# Designing a nanobody against a thioredoxin domain-containing protein

The target is a thioredoxin domain-containing protein from Streptomycetaceae, and the sequence here may cover just one domain of it.

Target sequence: MAAVGVHHPKEDAEFDFVLAHVGGPVLAYFWGVWAAACKDLEPVVKDVAREYAGRVAVVRTDIVRCPAATKRYEVLGAPTFVLIRDGEAVATTTEATDGAGVRAFLDAHL

Starting nanobody: DVQLQESGGGLVQAGGSLRLSCAASGSVSSFEVMGWWRQAPGKEREFVARILRDGSTDLADSVKGRFTISIDSAENTLALQMNRLKPEDTAVYYCFAYNRGFYWGQGTQVTVSS

The two are predicted to dock like this:
């Protein structure tokens, strides 16, 4: 099931590597282990990665372990979703706190 | 609203130790996470260590076994104990805290001479 899933960079170098090698749009999910809303989003993000396979790659990015990515995409808190195309943020939302919200965000911007 | 002030930086020989402190204007118990980032000249900011409200910690691989992060609730401070320092630890160290957003201080310089 390695072809269906969420990328989990531990640090900025891995985040950069994933972005350079996925070849298409990226949904960067910026998260924090302390955030209750992120706990609720874990199964949602897995489902979205499966449902949108081939259309977007999902990258689960820890906002304190990846400070360069967090700064680059101007992420201020967790959860935050950033749609990235060719290394540039094309859309950002802090309002997607459930599956309907994440899917609506993707459908509006893919 | 929240002010963070780092102290304890300075010049130290390789192999030495330093202890950084971070004083907070608000209660350290009000933050969901506190920690340390660092930035060396010409490099991006990088993760050093974090501690959660429940006391659990995480450290960058490059500092594991050498650095320890802790909170002193009585003094209302966050600390970073840095042992067996290397020249590559030379950087400005920033204390950060998170509660519905990030706060960070102005940083303290750590210079490790060989």

The site on the target combines loop residues (Val33, Trp34, Ile63 to Arg65, and Val75 to Gly77) with the helical residues Pro67 and Thr70. Numbering runs sequentially along each chain and follows no antibody scheme.

Every structure and outcome here is computed, and none is measured. Each mutant is built on and compared with the baseline, meaning the best design so far.

## G101R

Q: The binder's Gly101, in CDR3, only grazes the target's Leu76. True or false: G101R is predicted to bind less tightly than the baseline.

A: True, far less tightly. Arg101 rests against Leu76 and the binder's Phe102 gains a backbone hydrogen bond there, but its Tyr98 loses the target's Ile63. The larger residue may shift the loop at the expense of that hydrophobic contact.

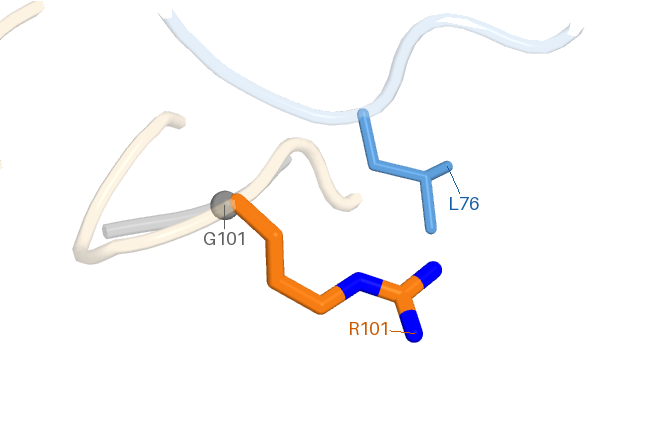
G101R beside Leu76, with the old side chain gray, the new one orange and the target's residues blue. These views use one predicted model apiece and draw its polar contacts as dashes; the text counts only contacts that most of the models share.

## E32N and R53S

Q: The binder's Glu32 (CDR1) lies against the target's Trp34, while its Arg53 (CDR2) has no steady contact. Would the E32N, R53S mutant be preferred over the baseline?

A: No, the baseline is predicted to bind far better. The mutant has no reliable docked position, so contacts cannot show which mutation is responsible.

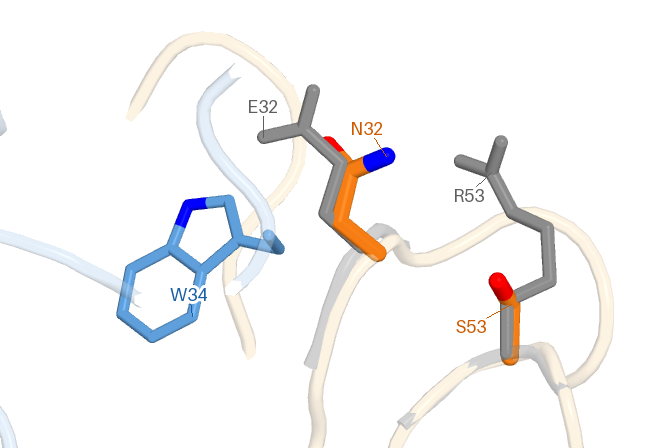
E32N and R53S overlaid on the baseline's pose, with the target's Trp34.

## E32I

Q: If E32I alone puts a hydrophobic side chain where the binder's Glu32 meets the target's Trp34, does predicted binding go down?

A: Yes, it drops sharply. Ile32 still touches Trp34, but the binder's Tyr98 loses the target's Ile63. A branched, nonpolar residue may sit poorly here, even beside an aromatic ring.

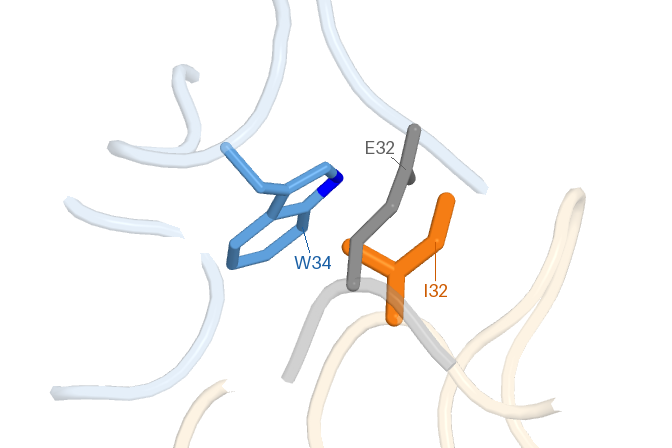
E32I next to the target's Trp34.

## Y98A and G101Y

Q: In CDR3, the binder's Tyr98 contacts the target's Trp34, Ile63 and Gly77 and hydrogen-bonds to the backbone of Ala78, while Gly101 brushes Leu76. Would Y98A with G101Y change predicted binding?

A: Yes, it becomes much weaker. Ala98 keeps only Trp34, which the binder's Phe102 now also touches, and Tyr101 hardly reaches Leu76. Losing the ring at 98 is a plausible cause, though the mutations are not separated.

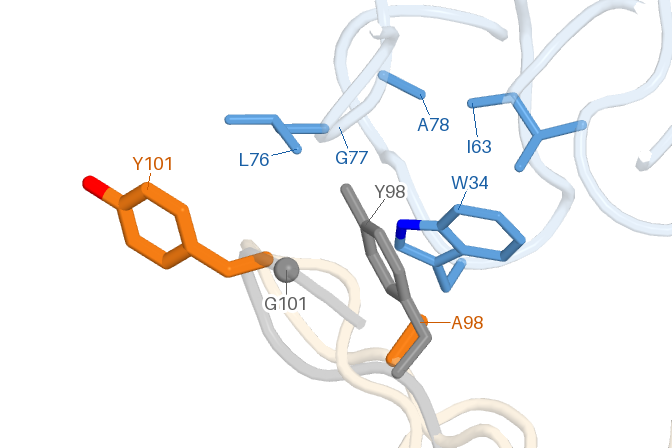
Y98A and G101Y with the target's Trp34, Ile63, Leu76, Gly77 and Ala78.

## E32I and F102Y

Q: The binder's Glu32 touches the target's Trp34, and its Phe102 (CDR3) covers Ile63 and Val64. What do E32I and F102Y do to the interaction?

A: They are predicted to loosen it greatly, leaving no dependable pose. E32I does badly alone, so this says little about Tyr102.

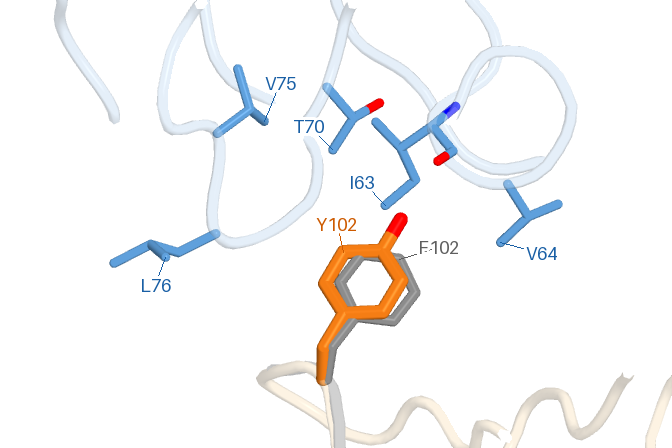
F102Y overlaid on the baseline's pose, near the target's Ile63, Val64 and Thr70.

## D58Y

Q: The binder's Asp58 (CDR2) forms a salt bridge with the target's Arg65. What is the binding outcome of D58Y?

A: A large predicted reduction, with no convincing complex. Tyrosine is bulky and neutral, so the likely cost is the charge pairing with Arg65.

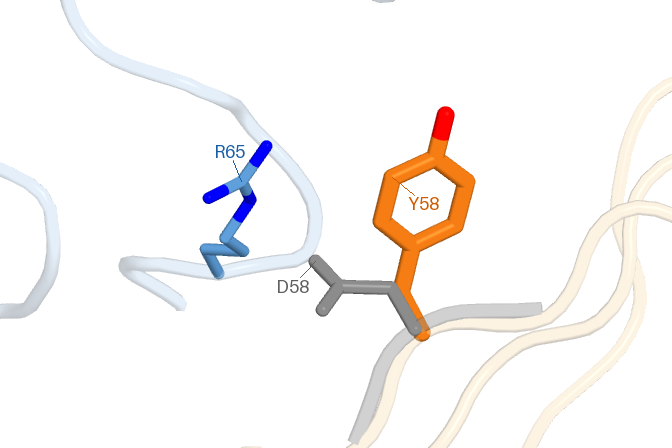
D58Y overlaid on the baseline's pose, beside the target's Arg65.

## Y98D and G101S

Q: The binder's Tyr98 spans the target's Trp34, Ile63 and Gly77, and Gly101 skims Leu76. True or false: Y98D with G101S is predicted to bind less tightly.

A: True, it binds less tightly in the model. Asp98 hydrogen-bonds to Trp34 but loses tyrosine's other contacts, Ser101 has no steady partner, and the binder's Phe102 leaves Ile63. A small charged group probably covers this nonpolar patch poorly, though Ser101 may contribute.

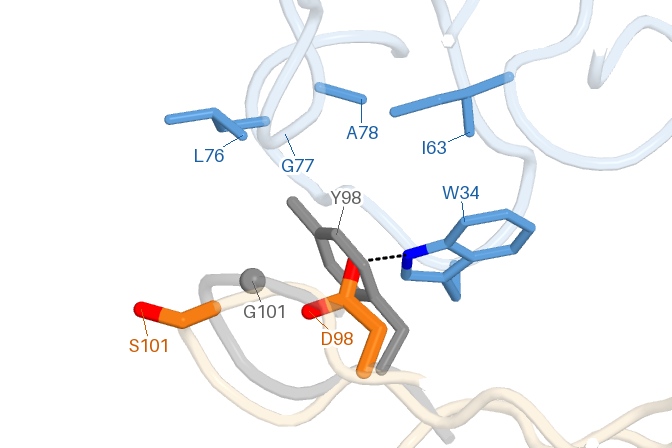
Y98D and G101S with the target's Trp34, Ile63, Leu76, Gly77 and Ala78.

## E32N and L52A

Q: The binder's Glu32 touches the target's Trp34, and its Leu52 (CDR2) presses on the target's Val33 and Trp34. Would the E32N, L52A mutant be preferred?

A: Yes, it is predicted to bind better, and both mutations enter the baseline. Asn32 keeps Trp34, while Ala52 only grazes the target's Val33. The binder's Arg50 now reaches that valine, and its Tyr98 gains Thr70. Trimming leucine may let the surfaces settle differently, but neither mutation is tested alone, and Asn32 fares badly alongside R53S.

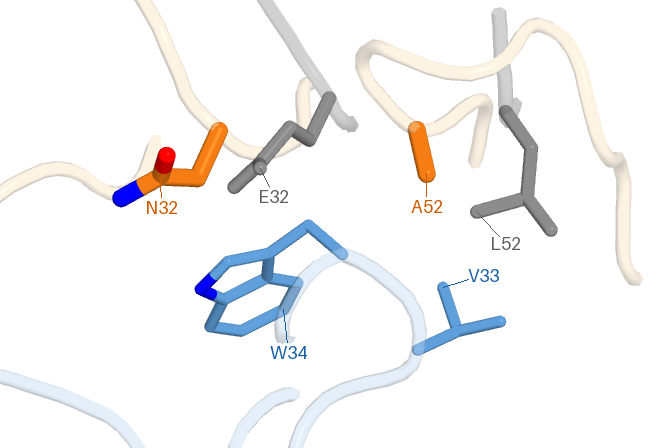
L52A and E32N beside the target's Val33 and Trp34.

## V33R and R100I

Q: The binder's Val33 (CDR1) sits against the target's Trp34 and Val64, and its Arg100 (CDR3) lightly touches Leu76. If I introduce V33R and R100I, does predicted binding go down?

A: Yes, steeply, and no trustworthy pose emerges. A long, charged arginine probably fits badly between two hydrophobic residues, but R100I may share the blame.

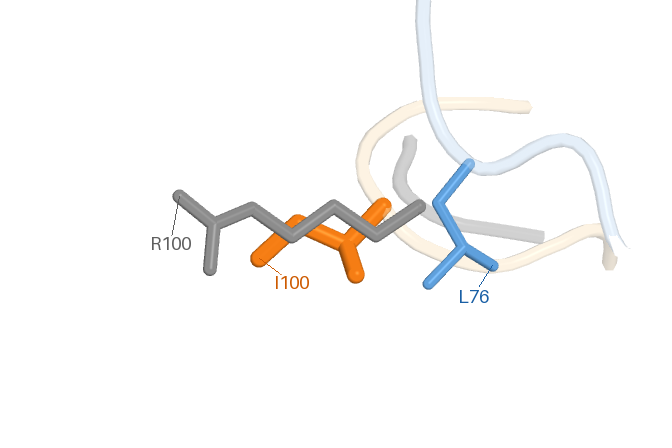
R100I overlaid on the baseline's pose, near the target's Leu76.

## Y98F

Q: The binder's Tyr98 now contacts the target's Trp34, Ile63, Thr70 and Leu76 and hydrogen-bonds to the backbone of Val75 and Gly77. Would Y98F change predicted binding?

A: Yes, it becomes stronger, and Y98F joins the baseline. Phe98 keeps all four packing partners without the hydrogen bonds, and the binder's Arg100 gains a backbone-to-backbone hydrogen bond with Leu76. The ring seems to be what matters, and removing its hydroxyl may let the two backbones meet.

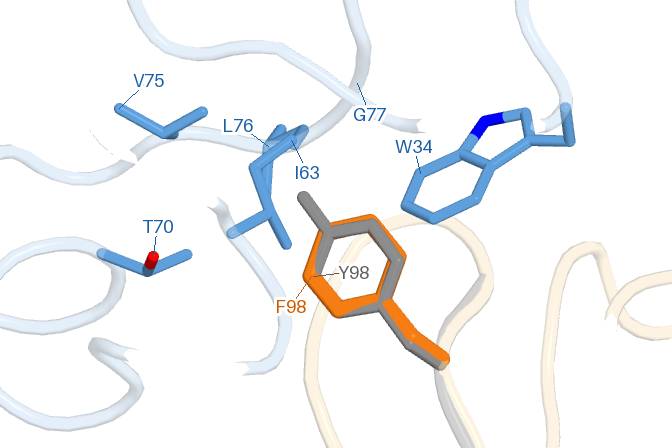
Y98F among the target's Trp34, Ile63, Thr70, Val75, Leu76 and Gly77.

## F96P and F102Y

Q: In CDR3, the binder's Phe96 rests on the target's Val64, and Phe102 on Ile63, Pro67 and Thr70. What do F96P and F102Y do to the interaction?

A: They loosen it greatly in the prediction, which finds no reliable arrangement. Proline removes a ring and may distort the strand leading into the loop, although its effect cannot be separated from that of Tyr102.

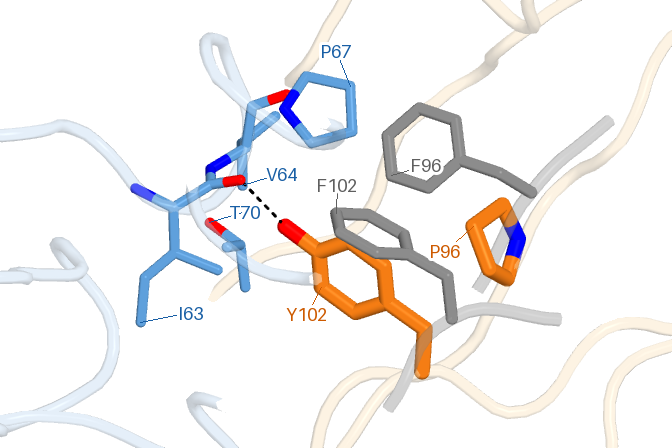
F102Y and F96P with the target's Ile63, Val64, Pro67 and Thr70.

## F98L

Q: The binder's Phe98 nestles among the target's Trp34, Ile63, Thr70 and Leu76. What is the binding outcome of F98L?

A: A large predicted reduction, without a credible pose. Leucine is hydrophobic too, but probably lacks the reach and flat face needed to span these residues.

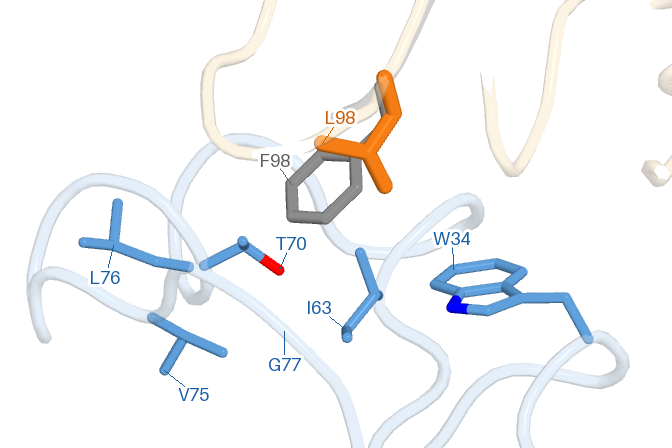
F98L overlaid on the baseline's pose, near the target's Trp34, Ile63, Thr70 and Leu76.

## L59P

Q: The binder's Leu59 (CDR2) makes only glancing contact with the target's Arg65. True or false: L59P is predicted to bind less tightly.

A: False; predicted binding is roughly equal, and the baseline keeps leucine. Pro59 grazes Arg65 just as lightly, suggesting that this side chain contributes little.

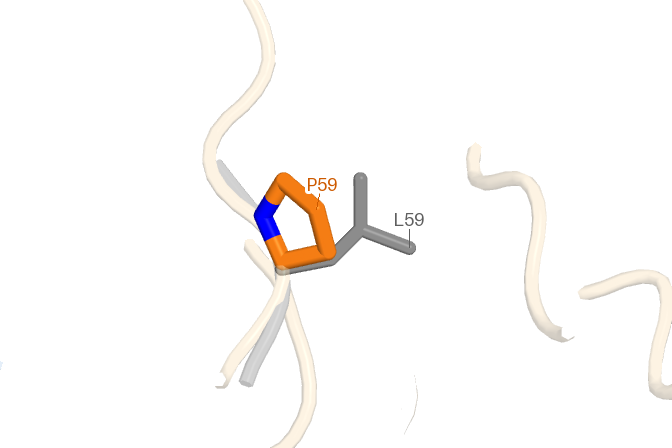
L59P, with no target residue close enough to be drawn.

## F98W

Q: F98W enlarges the binder's ring that touches the target's Trp34, Ile63, Thr70 and Leu76. Would this mutant be preferred?

A: No, the baseline is predicted to bind better. Trp98 keeps three partners but loses Thr70. The binder's Phe102 gains Val64, while its Arg100 loses the backbone bond to Leu76. The larger ring may nudge the loop out of place.

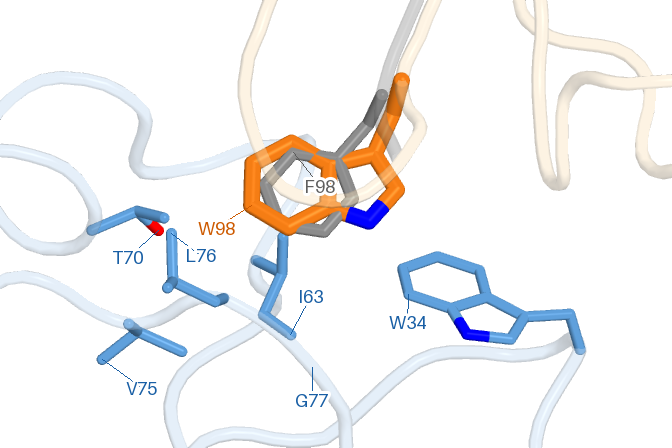
F98W amid the target's Trp34, Ile63, Thr70 and Leu76.

## R100I

Q: The binder's Arg100 leans on the target's Leu76 and shares a backbone hydrogen bond with it. If I introduce R100I alone, does predicted binding go down?

A: Yes, it drops. Ile100 still touches Leu76 and the binder's Phe98 gains Gly77, but the hydrogen bond disappears. Isoleucine branches close to the backbone and may disturb the geometry that bond needs.

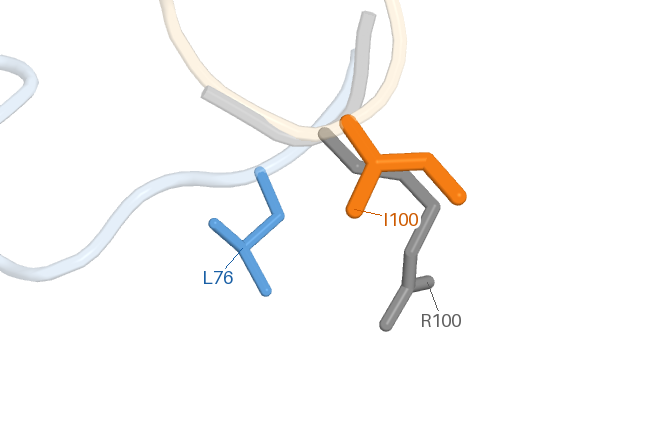
R100I beside the target's Leu76.

## R100I and F102Y

Q: The binder's Arg100 holds the target's Leu76, and Phe102 covers Ile63, Pro67 and Thr70. Would R100I with F102Y change predicted binding?

A: Yes, it becomes far weaker. Ile100 again touches Leu76 without the backbone bond, and the binder's Phe98 gains Gly77. Tyr102 keeps only Thr70, and the binder's Arg50 loses the target's Val33. The drop exceeds that of R100I alone, suggesting that the added hydroxyl suits this largely nonpolar surface poorly.

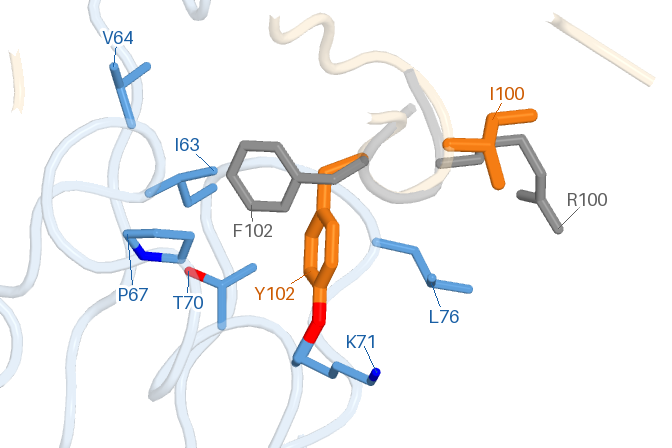
F102Y and R100I with the target's Ile63, Pro67, Thr70 and Leu76.

## S56Y and F98L

Q: The binder's Ser56 (CDR2) skims the target's Val33, and Phe98 contacts Trp34, Ile63, Thr70 and Leu76. What do S56Y and F98L do to the interaction?

A: They are predicted to loosen it greatly. Tyr56 settles on the target's Val33, but Leu98 keeps only Trp34 and Ile63. The binder's Arg50 trades that valine for a salt bridge with the target's Asp62, close to the like-charged Arg65. The binder also loses Phe47's contact with Val64 and Arg100's backbone bond. F98L does badly alone and could explain the drop.

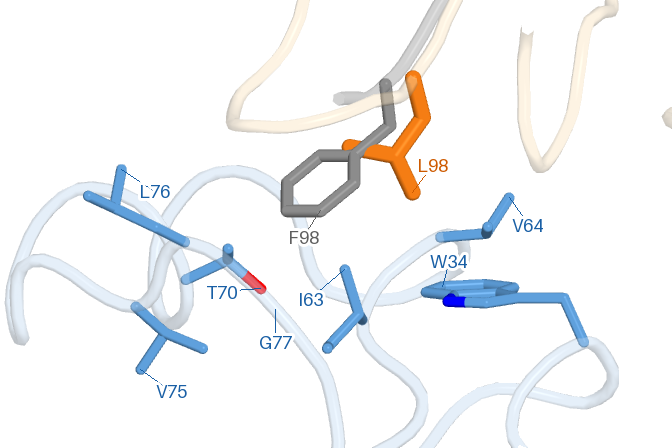
F98L among the target's Trp34, Ile63, Thr70 and Leu76.

## The overall best design

The best design carries E32N, L52A and Y98F. It is predicted to bind far better than the starting nanobody, and its interface is modelled with confidence.

Final sequence: DVQLQESGGGLVQAGGSLRLSCAASGSVSSFNVMGWWRQAPGKEREFVARIARDGSTDLADSVKGRFTISIDSAENTLALQMNRLKPEDTAVYYCFAFNRGFYWGQGTQVTVSS

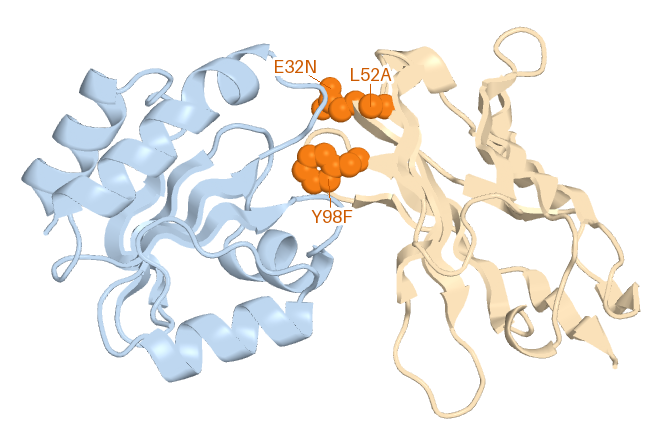
The final complex, with the target pale blue, the binder pale orange and the side chains that differ from the start as orange spheres.

## What this target wants

The predictions favor aromatic packing from CDR3. At binder position 98, phenylalanine spans the target's Trp34, Ile63, Thr70 and Leu76, and does better than tyrosine, tryptophan or leucine. Phe102 covers the target's Ile63, Pro67 and Thr70, and Phe96 covers Val64. Arg100 supports a backbone hydrogen bond to Leu76, and no replacement tried for Gly101 helps.

Outside CDR3, the models favor an acidic residue at 58 facing the target's Arg65, a compact hydrophobic valine at 33, and the pairing of polar Asn32 with small Ala52. The binder's Arg50 lies on the target's Val33 and Val64, and its framework residues Trp37 and Phe47 together cover Val64, Arg65 and Pro67, though these three positions go untested.

The predictions argue against isoleucine at 32 or 100, arginine at 101 and tyrosine at 58. Tyrosine at 102, arginine at 33, proline at 96, and alanine or aspartate at 98 also look unfavorable, but appear only alongside other mutations. They favor keeping the central aromatic contacts intact over adding new contacts at their expense.